Researcher: The target is NADH:ubiquinone oxidoreductase subunit AB1b.

Target sequence: MCRKIPSVGVLCRQYGDLPPLTLETIKERVMYVLKLYDKINPEKLQTSSHFMKDLGLDSLDQVEIIMAMEDEFGFEIPDAEAEKLMTPEEIVQYIADKKDVYE

Starting minibinder: QSAMLYSREEKRFLRELRKLFKGQGMRKYFEAMRALRYAKREARRARSRAEIYRIVREFGRKLRAIIPKPESEIEKVIRLLEEVLLNQ

Modelled complex:
């Protein structure tokens, strides 16, 4: 049972319509993926949290996080660009730029 | 296929793989993890144990090209991947 999605980012998930990709929905999905990572305390997680300095992760954790983001958003991030992404907001902005999302 | 639902065998493999790459930089670990992703995709389509052995050998060749570690350390990781893929 599918509904047309209005521009509100509504939740007709696997029934044929997906929420529109906006800065807000990108952020929600990035934070969701991060909360599933077992080494992250979700109570310490903010969009500005630095994976290593604030969350206690190492550089190999960063690689695994990026690979999970690629799976979530369905595209590959070149390694040279990926290694620079150290906070959720940097990941959100990167995805927004690559997907031409402005709001 | 989230990282959160690993089997006991897969968790052990990943711990040993990470030991090989400690201190080696993110780029090399990206290469290894992409090789792993490819091997797992190939293993999902494998129809025999011989195909699994081939997939593991190919992963081993890629791993040796990425990281200059002693063969004994690399072989340990390769054997763990074999166990993971044979038991999936």
């Amino acid at each position: 049972m599918c509904r047309k999605i209005p521009s509100v980012g509504v939740l007709c998930r696997q029934y044929g319509d997906l929420p529109p990709l906006t800065l807000e929905t990108i952020k929600e999905r990035v934070m969701y993926v991060l909360k599933l990572y077992d080494k992250i305390n979700p109570e310490k997680l903010q969009t500005s949290s630095h994976f290593m300095k604030d969350l206690g992760l190492d550089s190999l954790d960063q690689v695994e996080i990026i690979m999970a983001m690629e799976d979530e958003f369905g595209f590959e991030i070149p390694d040279a660009e990926a290694e620079k992404l150290m906070t959720p907001e940097e990941i959100v902005q990167y995805i927004a730029d690559k997907k031409d999302v402005y709001e | 296929q989230s990282a959160m639902l690993y089997s006991r065998e897969e968790k052990r493999f990943l711990r040993e793989l990470r030991k090989l790459f400690k201190g080696q930089g993110m780029r090399k670990y990206f290469e290894a993890m992409r090789a792993l992703r490819y091997a797992k995709r190939e293993a999902r389509r494998a129809r025999s144990r011989a195909e699994i052995y081939r997939i593991v050998r190919e992963f081993g060749r890629k791993l040796r090209a990425i990281i200059p570690k002693p063969e004994s350390e690399i072989e340990k990781v390769i054997r763990l991947l074999e166990e993971v893929l044979l038991n999936q």

Modeller: Every structure and outcome here is a computed prediction, with no experimental check.

Researcher: Could Arg27Lys + Tyr29Trp in the binder give it a tighter hold?

Modeller: No, a far looser predicted hold. On the binder's second helix, Arg27 forms a salt bridge with target Glu83, while Tyr29 rests against target Leu60 and Val63 and hydrogen-bonds to Glu64. The candidate cannot be placed reliably, and neither replacement can be blamed alone.

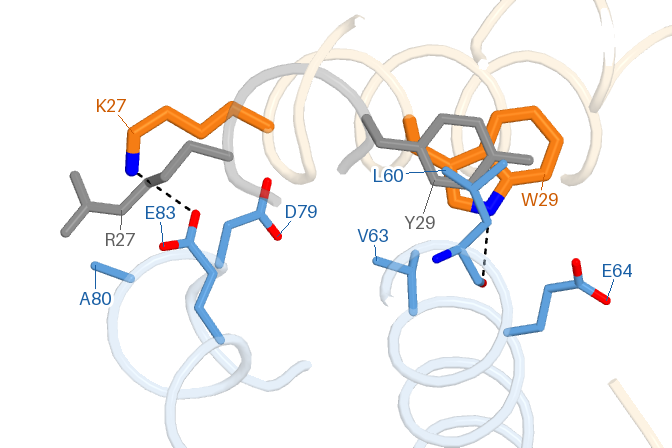
Arg27Lys + Tyr29Trp near target Leu60, Glu64 and Glu83, with old side chains gray, new ones orange and target residues blue. Dashes in these pictures mark polar contacts in a single prediction; the discussion ignores those that don't recur across predictions.

Researcher: Does Arg18Val make it a weaker binder?

Modeller: Yes, weaker in the prediction. Arg18, on the first helix, pairs with target Asp58, Asp61 and Glu64 and leans on Leu60. Short, uncharged valine only grazes Leu60 and Glu64. A new salt bridge from binder Lys22 to target Asp58 apparently cannot compensate.

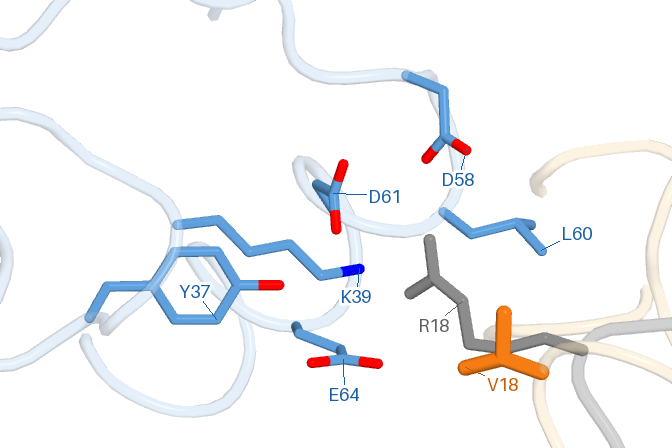
Arg18Val near target Asp58, Leu60, Asp61 and Glu64.

Researcher: Briefly, what does Arg18Glu + Arg34His do to binding?

Modeller: A large predicted decline, with no dependable pose. Glutamate probably repels the acids around binder position 18. On the second helix, short, mostly neutral histidine is unlikely to keep Arg34's salt bridges to target Glu70, Glu76 and Asp79.

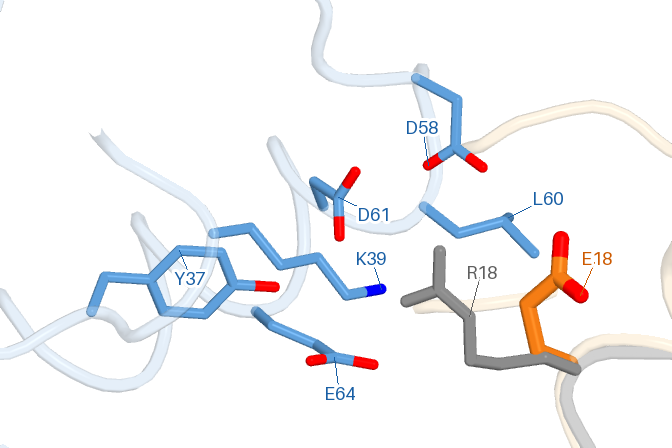
Arg18Glu overlaid on the parent's pose, near target Asp58, Asp61 and Glu64.

Researcher: Arg34Trp: good idea or bad idea for binding?

Modeller: Bad idea; predicted binding drops sharply, and the binder's placement is uncertain. Besides its salt bridges, Arg34 hydrogen-bonds to the backbone of target Ile77 and lies against Met67. Tryptophan offers bulk where charge seems to be needed.

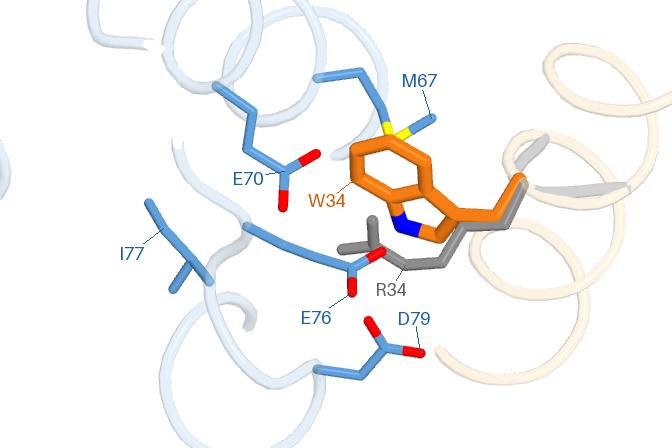
Arg34Trp overlaid on the parent's pose, near target Met67, Glu70 and Asp79.

Researcher: What consequence does Arg34Lys have?

Modeller: Modelled binding becomes much weaker. Lysine keeps target Met67 and Asp79 but loses Glu70, Glu76 and Ile77. Charge alone seems insufficient: arginine's broad guanidinium group can engage more partners at once.

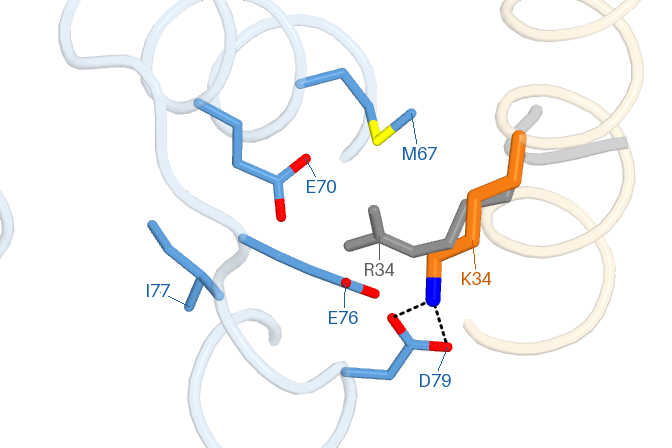
Arg34Lys near target Met67, Glu70, Glu76, Ile77 and Asp79.

Researcher: Could Arg18Leu + Phe21Trp tighten the hold?

Modeller: No, the computed hold is far looser, without a trustworthy pose. Binder Phe21, on the first helix, only brushes target Leu60. Losing Arg18's salt bridges is a plausible cause, though the larger ring may contribute.

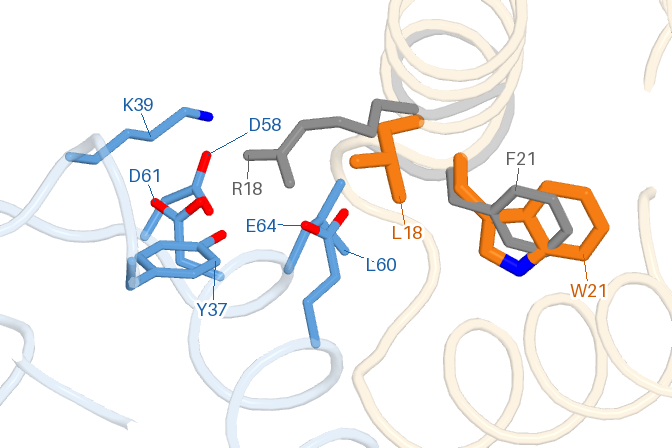
Arg18Leu + Phe21Trp overlaid on the parent's pose, near target Asp58, Leu60 and Asp61.

Researcher: Does Arg27Lys alone weaken the binder?

Modeller: Yes, it is predicted to be weaker. Arg27 lies against target Ala80 and pairs with Glu83, whereas lysine scarcely reaches Glu83. The drop is smaller than with Arg27Lys + Tyr29Trp, suggesting that the tryptophan adds harm there.

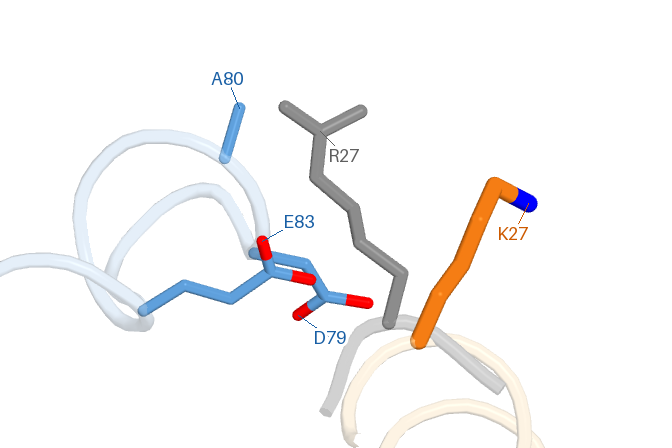
Arg27Lys near target Asp79, Ala80 and Glu83.

Researcher: Sum up the effect of Arg18Trp + Lys22Met.

Modeller: A steep predicted decline. Lys22, in a binder loop, has no steady target contact, while tryptophan cannot reproduce Arg18's salt bridges. That points toward position 18, but no reliable pose is available to support it.

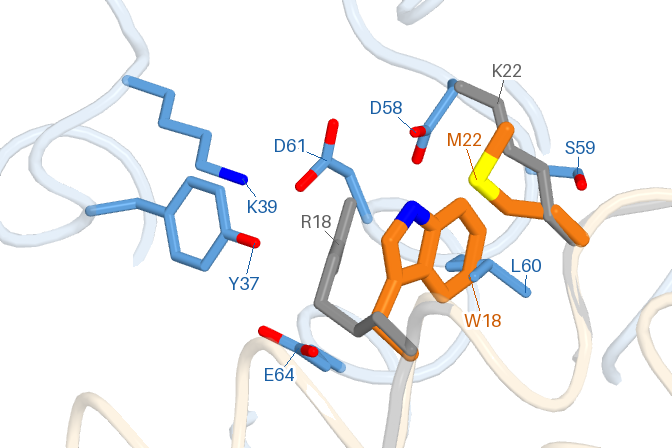
Arg18Trp + Lys22Met overlaid on the parent's pose, near target Asp58, Asp61 and Glu64.

Researcher: Is Glu42Arg a good idea or a bad one?

Modeller: Good idea; predicted affinity rises, and this candidate becomes the parent sequence. Neither side chain at this second-helix position steadily touches the target, so contacts do not explain it. A more positive binder may simply suit this acidic surface.

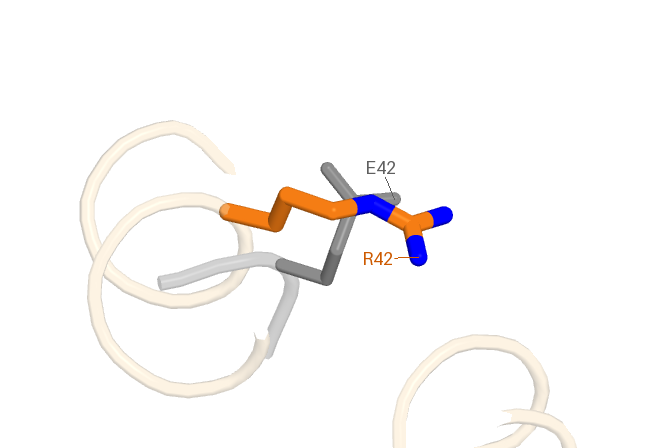
Glu42Arg, with no target residue close enough to draw.

Researcher: What does Arg34Glu do to binding in this new parent sequence?

Modeller: Computed binding becomes much weaker, and no convincing pose emerges. The replacement would put a negative charge among target Glu70, Glu76 and Asp79, probably turning attraction into repulsion.

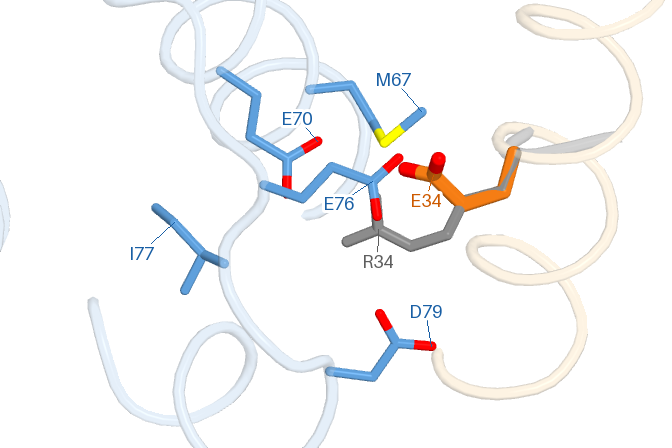
Arg34Glu overlaid on the parent's pose, near target Glu70, Glu76 and Asp79.

Researcher: Could Leu5Glu + Leu14Ile give a tighter hold?

Modeller: Yes, a tighter predicted hold, and both join the parent sequence. Neither leucine has a steady target contact. Now Glu5, in the binder's opening loop, grazes target Leu36, and Ile14, on its first helix, grazes target Glu64. Such faint contacts explain little, and the credit cannot be divided.

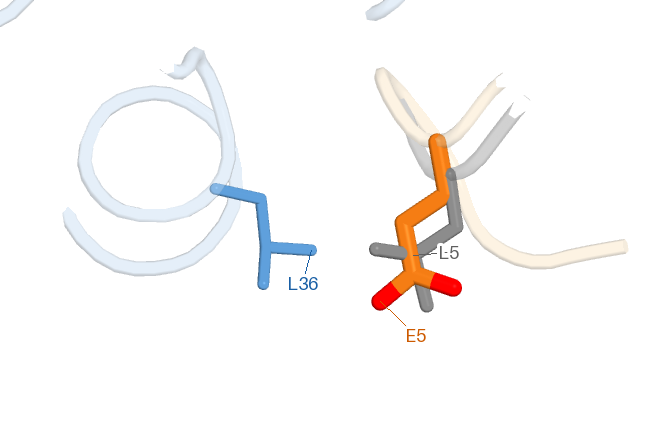
Leu5Glu near target Leu36.

Researcher: Would Arg27Asp + Arg34His make a weaker binder?

Modeller: Yes, far weaker as modelled, with no settled placement. Aspartate would face target Glu83 with a like charge, and histidine probably gives up Arg34's salt bridges. Either could account for the loss.

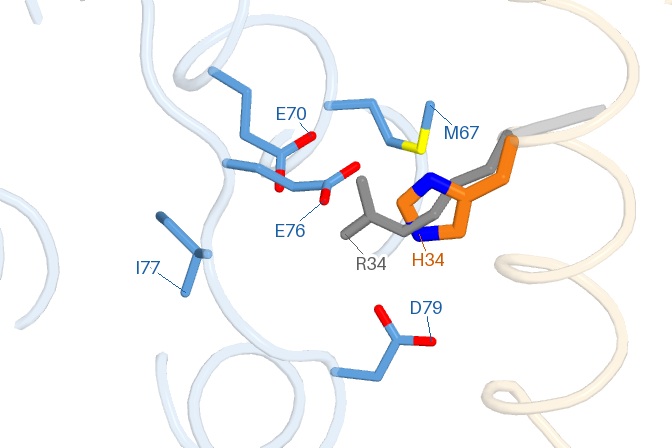
Arg34His overlaid on the parent's pose, near target Glu70, Glu76 and Asp79.

Researcher: Describe the consequence of Phe30Met + Arg37Gln.

Modeller: A large computed decline. Both sit on the second helix. Phe30 nestles among target Val63, Ile66, Asp79, Ala82 and Glu83, of which methionine keeps only Val63 and Asp79. Arg37 pairs with target Glu70 and Asp71 and bonds to Met67's backbone, while glutamine only hydrogen-bonds to Glu70. Lost packing and lost charge may both matter.

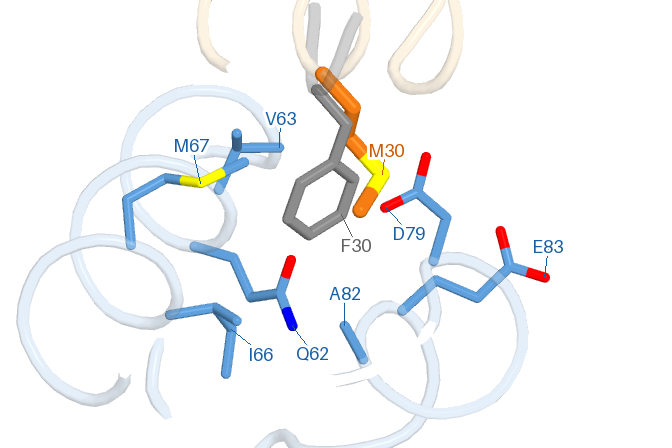
Phe30Met near target Val63, Ile66, Asp79 and Ala82.

Researcher: Leu36Ser + Val77Ala: good idea or bad?

Modeller: Good idea; expected affinity rises, and both enter the parent sequence. These positions, on the binder's second and fourth helices, have no steady target contact before or after. Elsewhere, binder Met26 gains target Gln62 and binder Met33 gains target Val63, while binder Phe30 loses target Glu83. Smaller side chains may let the helices settle differently, though neither replacement is isolated.

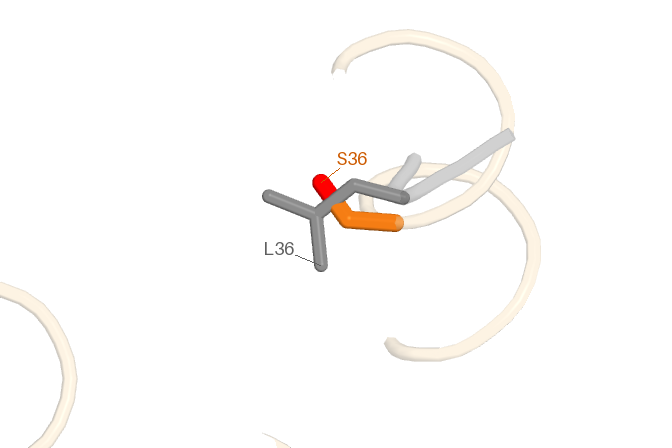
Leu36Ser, with no target residue close enough to draw.

Researcher: What consequence does Glu5Trp + Tyr29Ile have?

Modeller: Predicted binding becomes weaker. Glu5 touches only target Leu36, whereas tryptophan also reaches Val33, Tyr37, Glu64, Ile65 and Ala68. Isoleucine keeps target Leu60 and Val63 but loses the hydrogen bond to Glu64. The pose shifts, and binder Met4 loses target Leu36, Tyr37 and Glu64. These losses seem to outweigh the new packing.

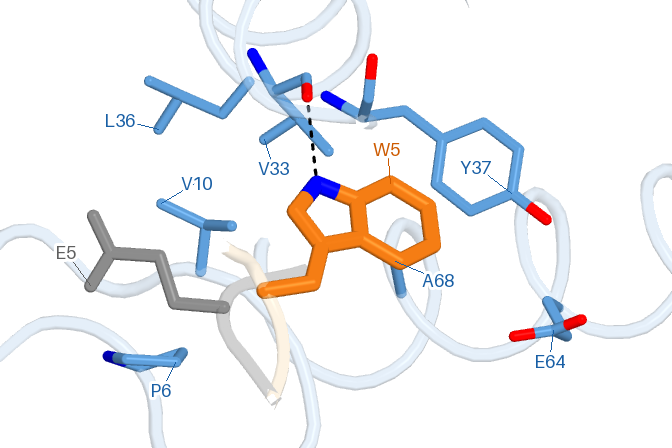
Glu5Trp near target Val33, Leu36, Tyr37 and Ala68.

Researcher: Could Ile14Ala + Tyr29His tighten the hold?

Modeller: No, the modelled hold is far looser and the pose unresolved. Binder Ile14 only skims target Glu64, but alanine might leave the first helix less supported. Histidine may also lack Tyr29's reach and packing surface.

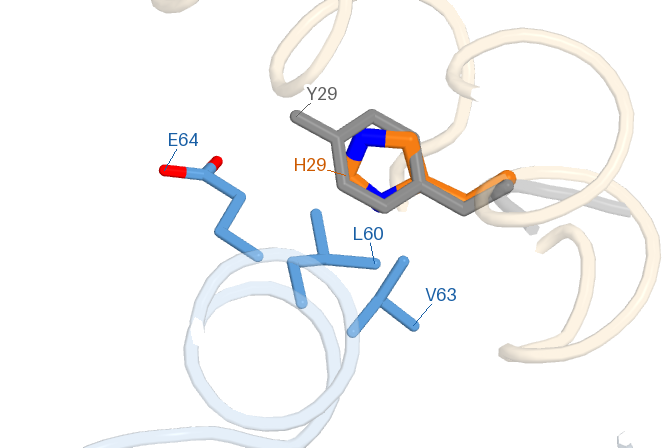
Tyr29His overlaid on the parent's pose, near target Leu60, Val63 and Glu64.

Researcher: Does Lys22Arg + Glu31Gln weaken binding?

Modeller: Not weaker, just about equivalent in the prediction, so the parent sequence stays. Either side chain at binder position 22 merely brushes target Leu60, and position 31, on the second helix, makes no lasting target contact.

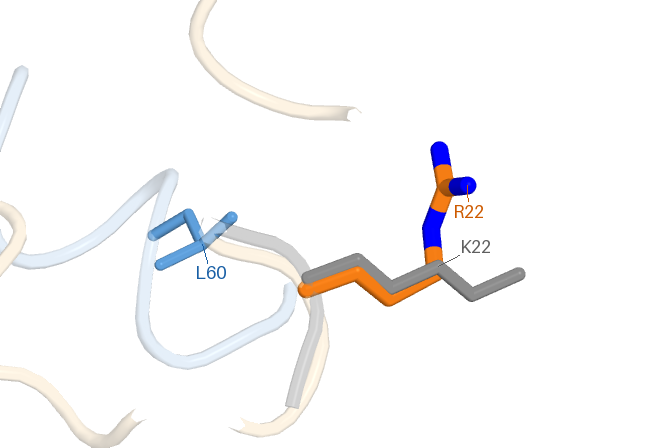
Lys22Arg near target Leu60.

Researcher: In brief, what effect does Ser2Tyr + Tyr6Asn have?

Modeller: Essentially none is predicted, and neither is kept. In the opening loop, Ser2 lightly touches target Val33, Ala68 and Asp71, as binder Tyr6 does target Glu64. These contacts vanish, along with binder Met4's packing against target Glu64, so they appear dispensable.

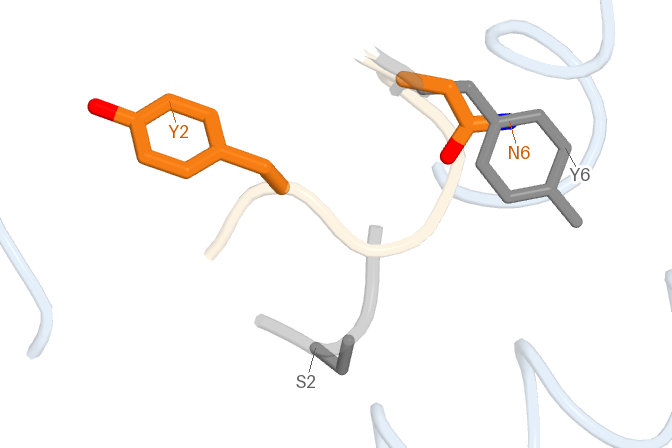
Ser2Tyr + Tyr6Asn, with the old binder overlaid on the new pose and no target residue close enough to draw.

Researcher: Tyr6Phe + Tyr29Arg: good idea or bad?

Modeller: Bad idea; predicted binding falls steeply, leaving no credible pose. Arginine might pair with target Glu64, but probably covers Leu60 and Val63 less well than a ring. Since binder position 6 appears tolerant, Tyr29Arg is the likelier cause, though it is not isolated.

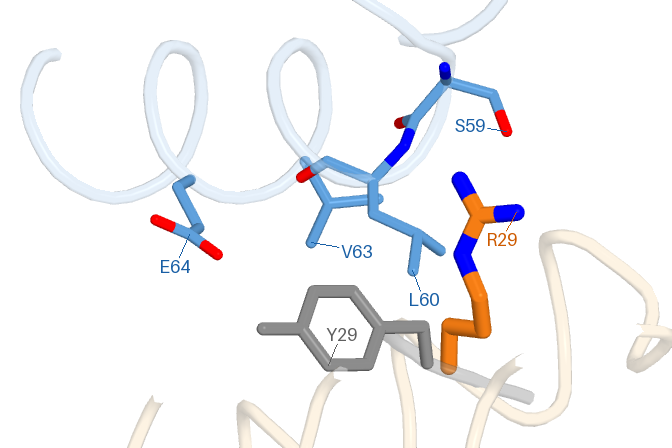
Tyr29Arg overlaid on the parent's pose, near target Leu60, Val63 and Glu64.

Researcher: Which design is best overall?

Modeller: The one carrying Leu5Glu + Leu14Ile + Leu36Ser + Glu42Arg + Val77Ala. It is predicted to bind far better than the start, with a confidently modelled interface.

Final sequence: QSAMEYSREEKRFIRELRKLFKGQGMRKYFEAMRASRYAKRRARRARSRAEIYRIVREFGRKLRAIIPKPESEIEKAIRLLEEVLLNQ

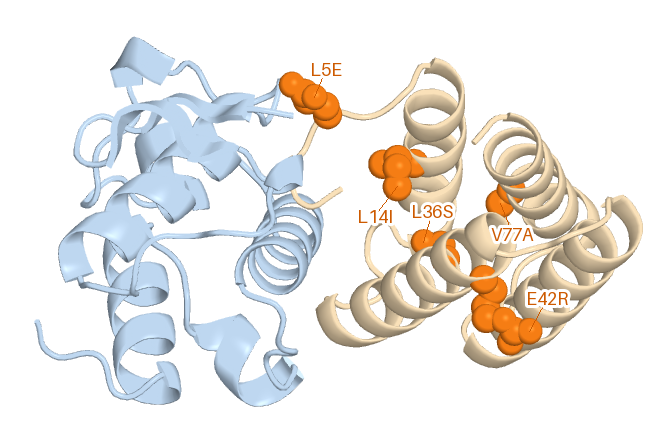
The final complex, with the target pale blue, the binder pale orange and the replaced side chains as orange spheres.

Researcher: What does this target want from a binder?

Modeller: The predictions favor a hydrophobic centre flanked by arginines. Binder Met26, Tyr29, Phe30 and Met33 cover the target helix around Leu60, Val63, Ile66 and Met67. Tyrosine seems suited to position 29 because it both packs and hydrogen-bonds, and phenylalanine to position 30 because of its broad ring, although the evidence for both comes from paired replacements. Binder Met4 adds packing around target Leu36 and Tyr37.

Around that centre, binder Arg18 meets target Asp58, Asp61 and Glu64, and binder Arg27 meets target Glu83. Binder Arg34, Arg37 and Arg41 share the acidic patch of target Glu70, Asp71, Glu76 and Asp79.

The predictions disfavor acidic or hydrophobic residues at binder positions 18 and 34, and even lysine at 27 or 34. They favor preserving these anchors and varying positions with little or no direct contact, where all the modelled gains arise.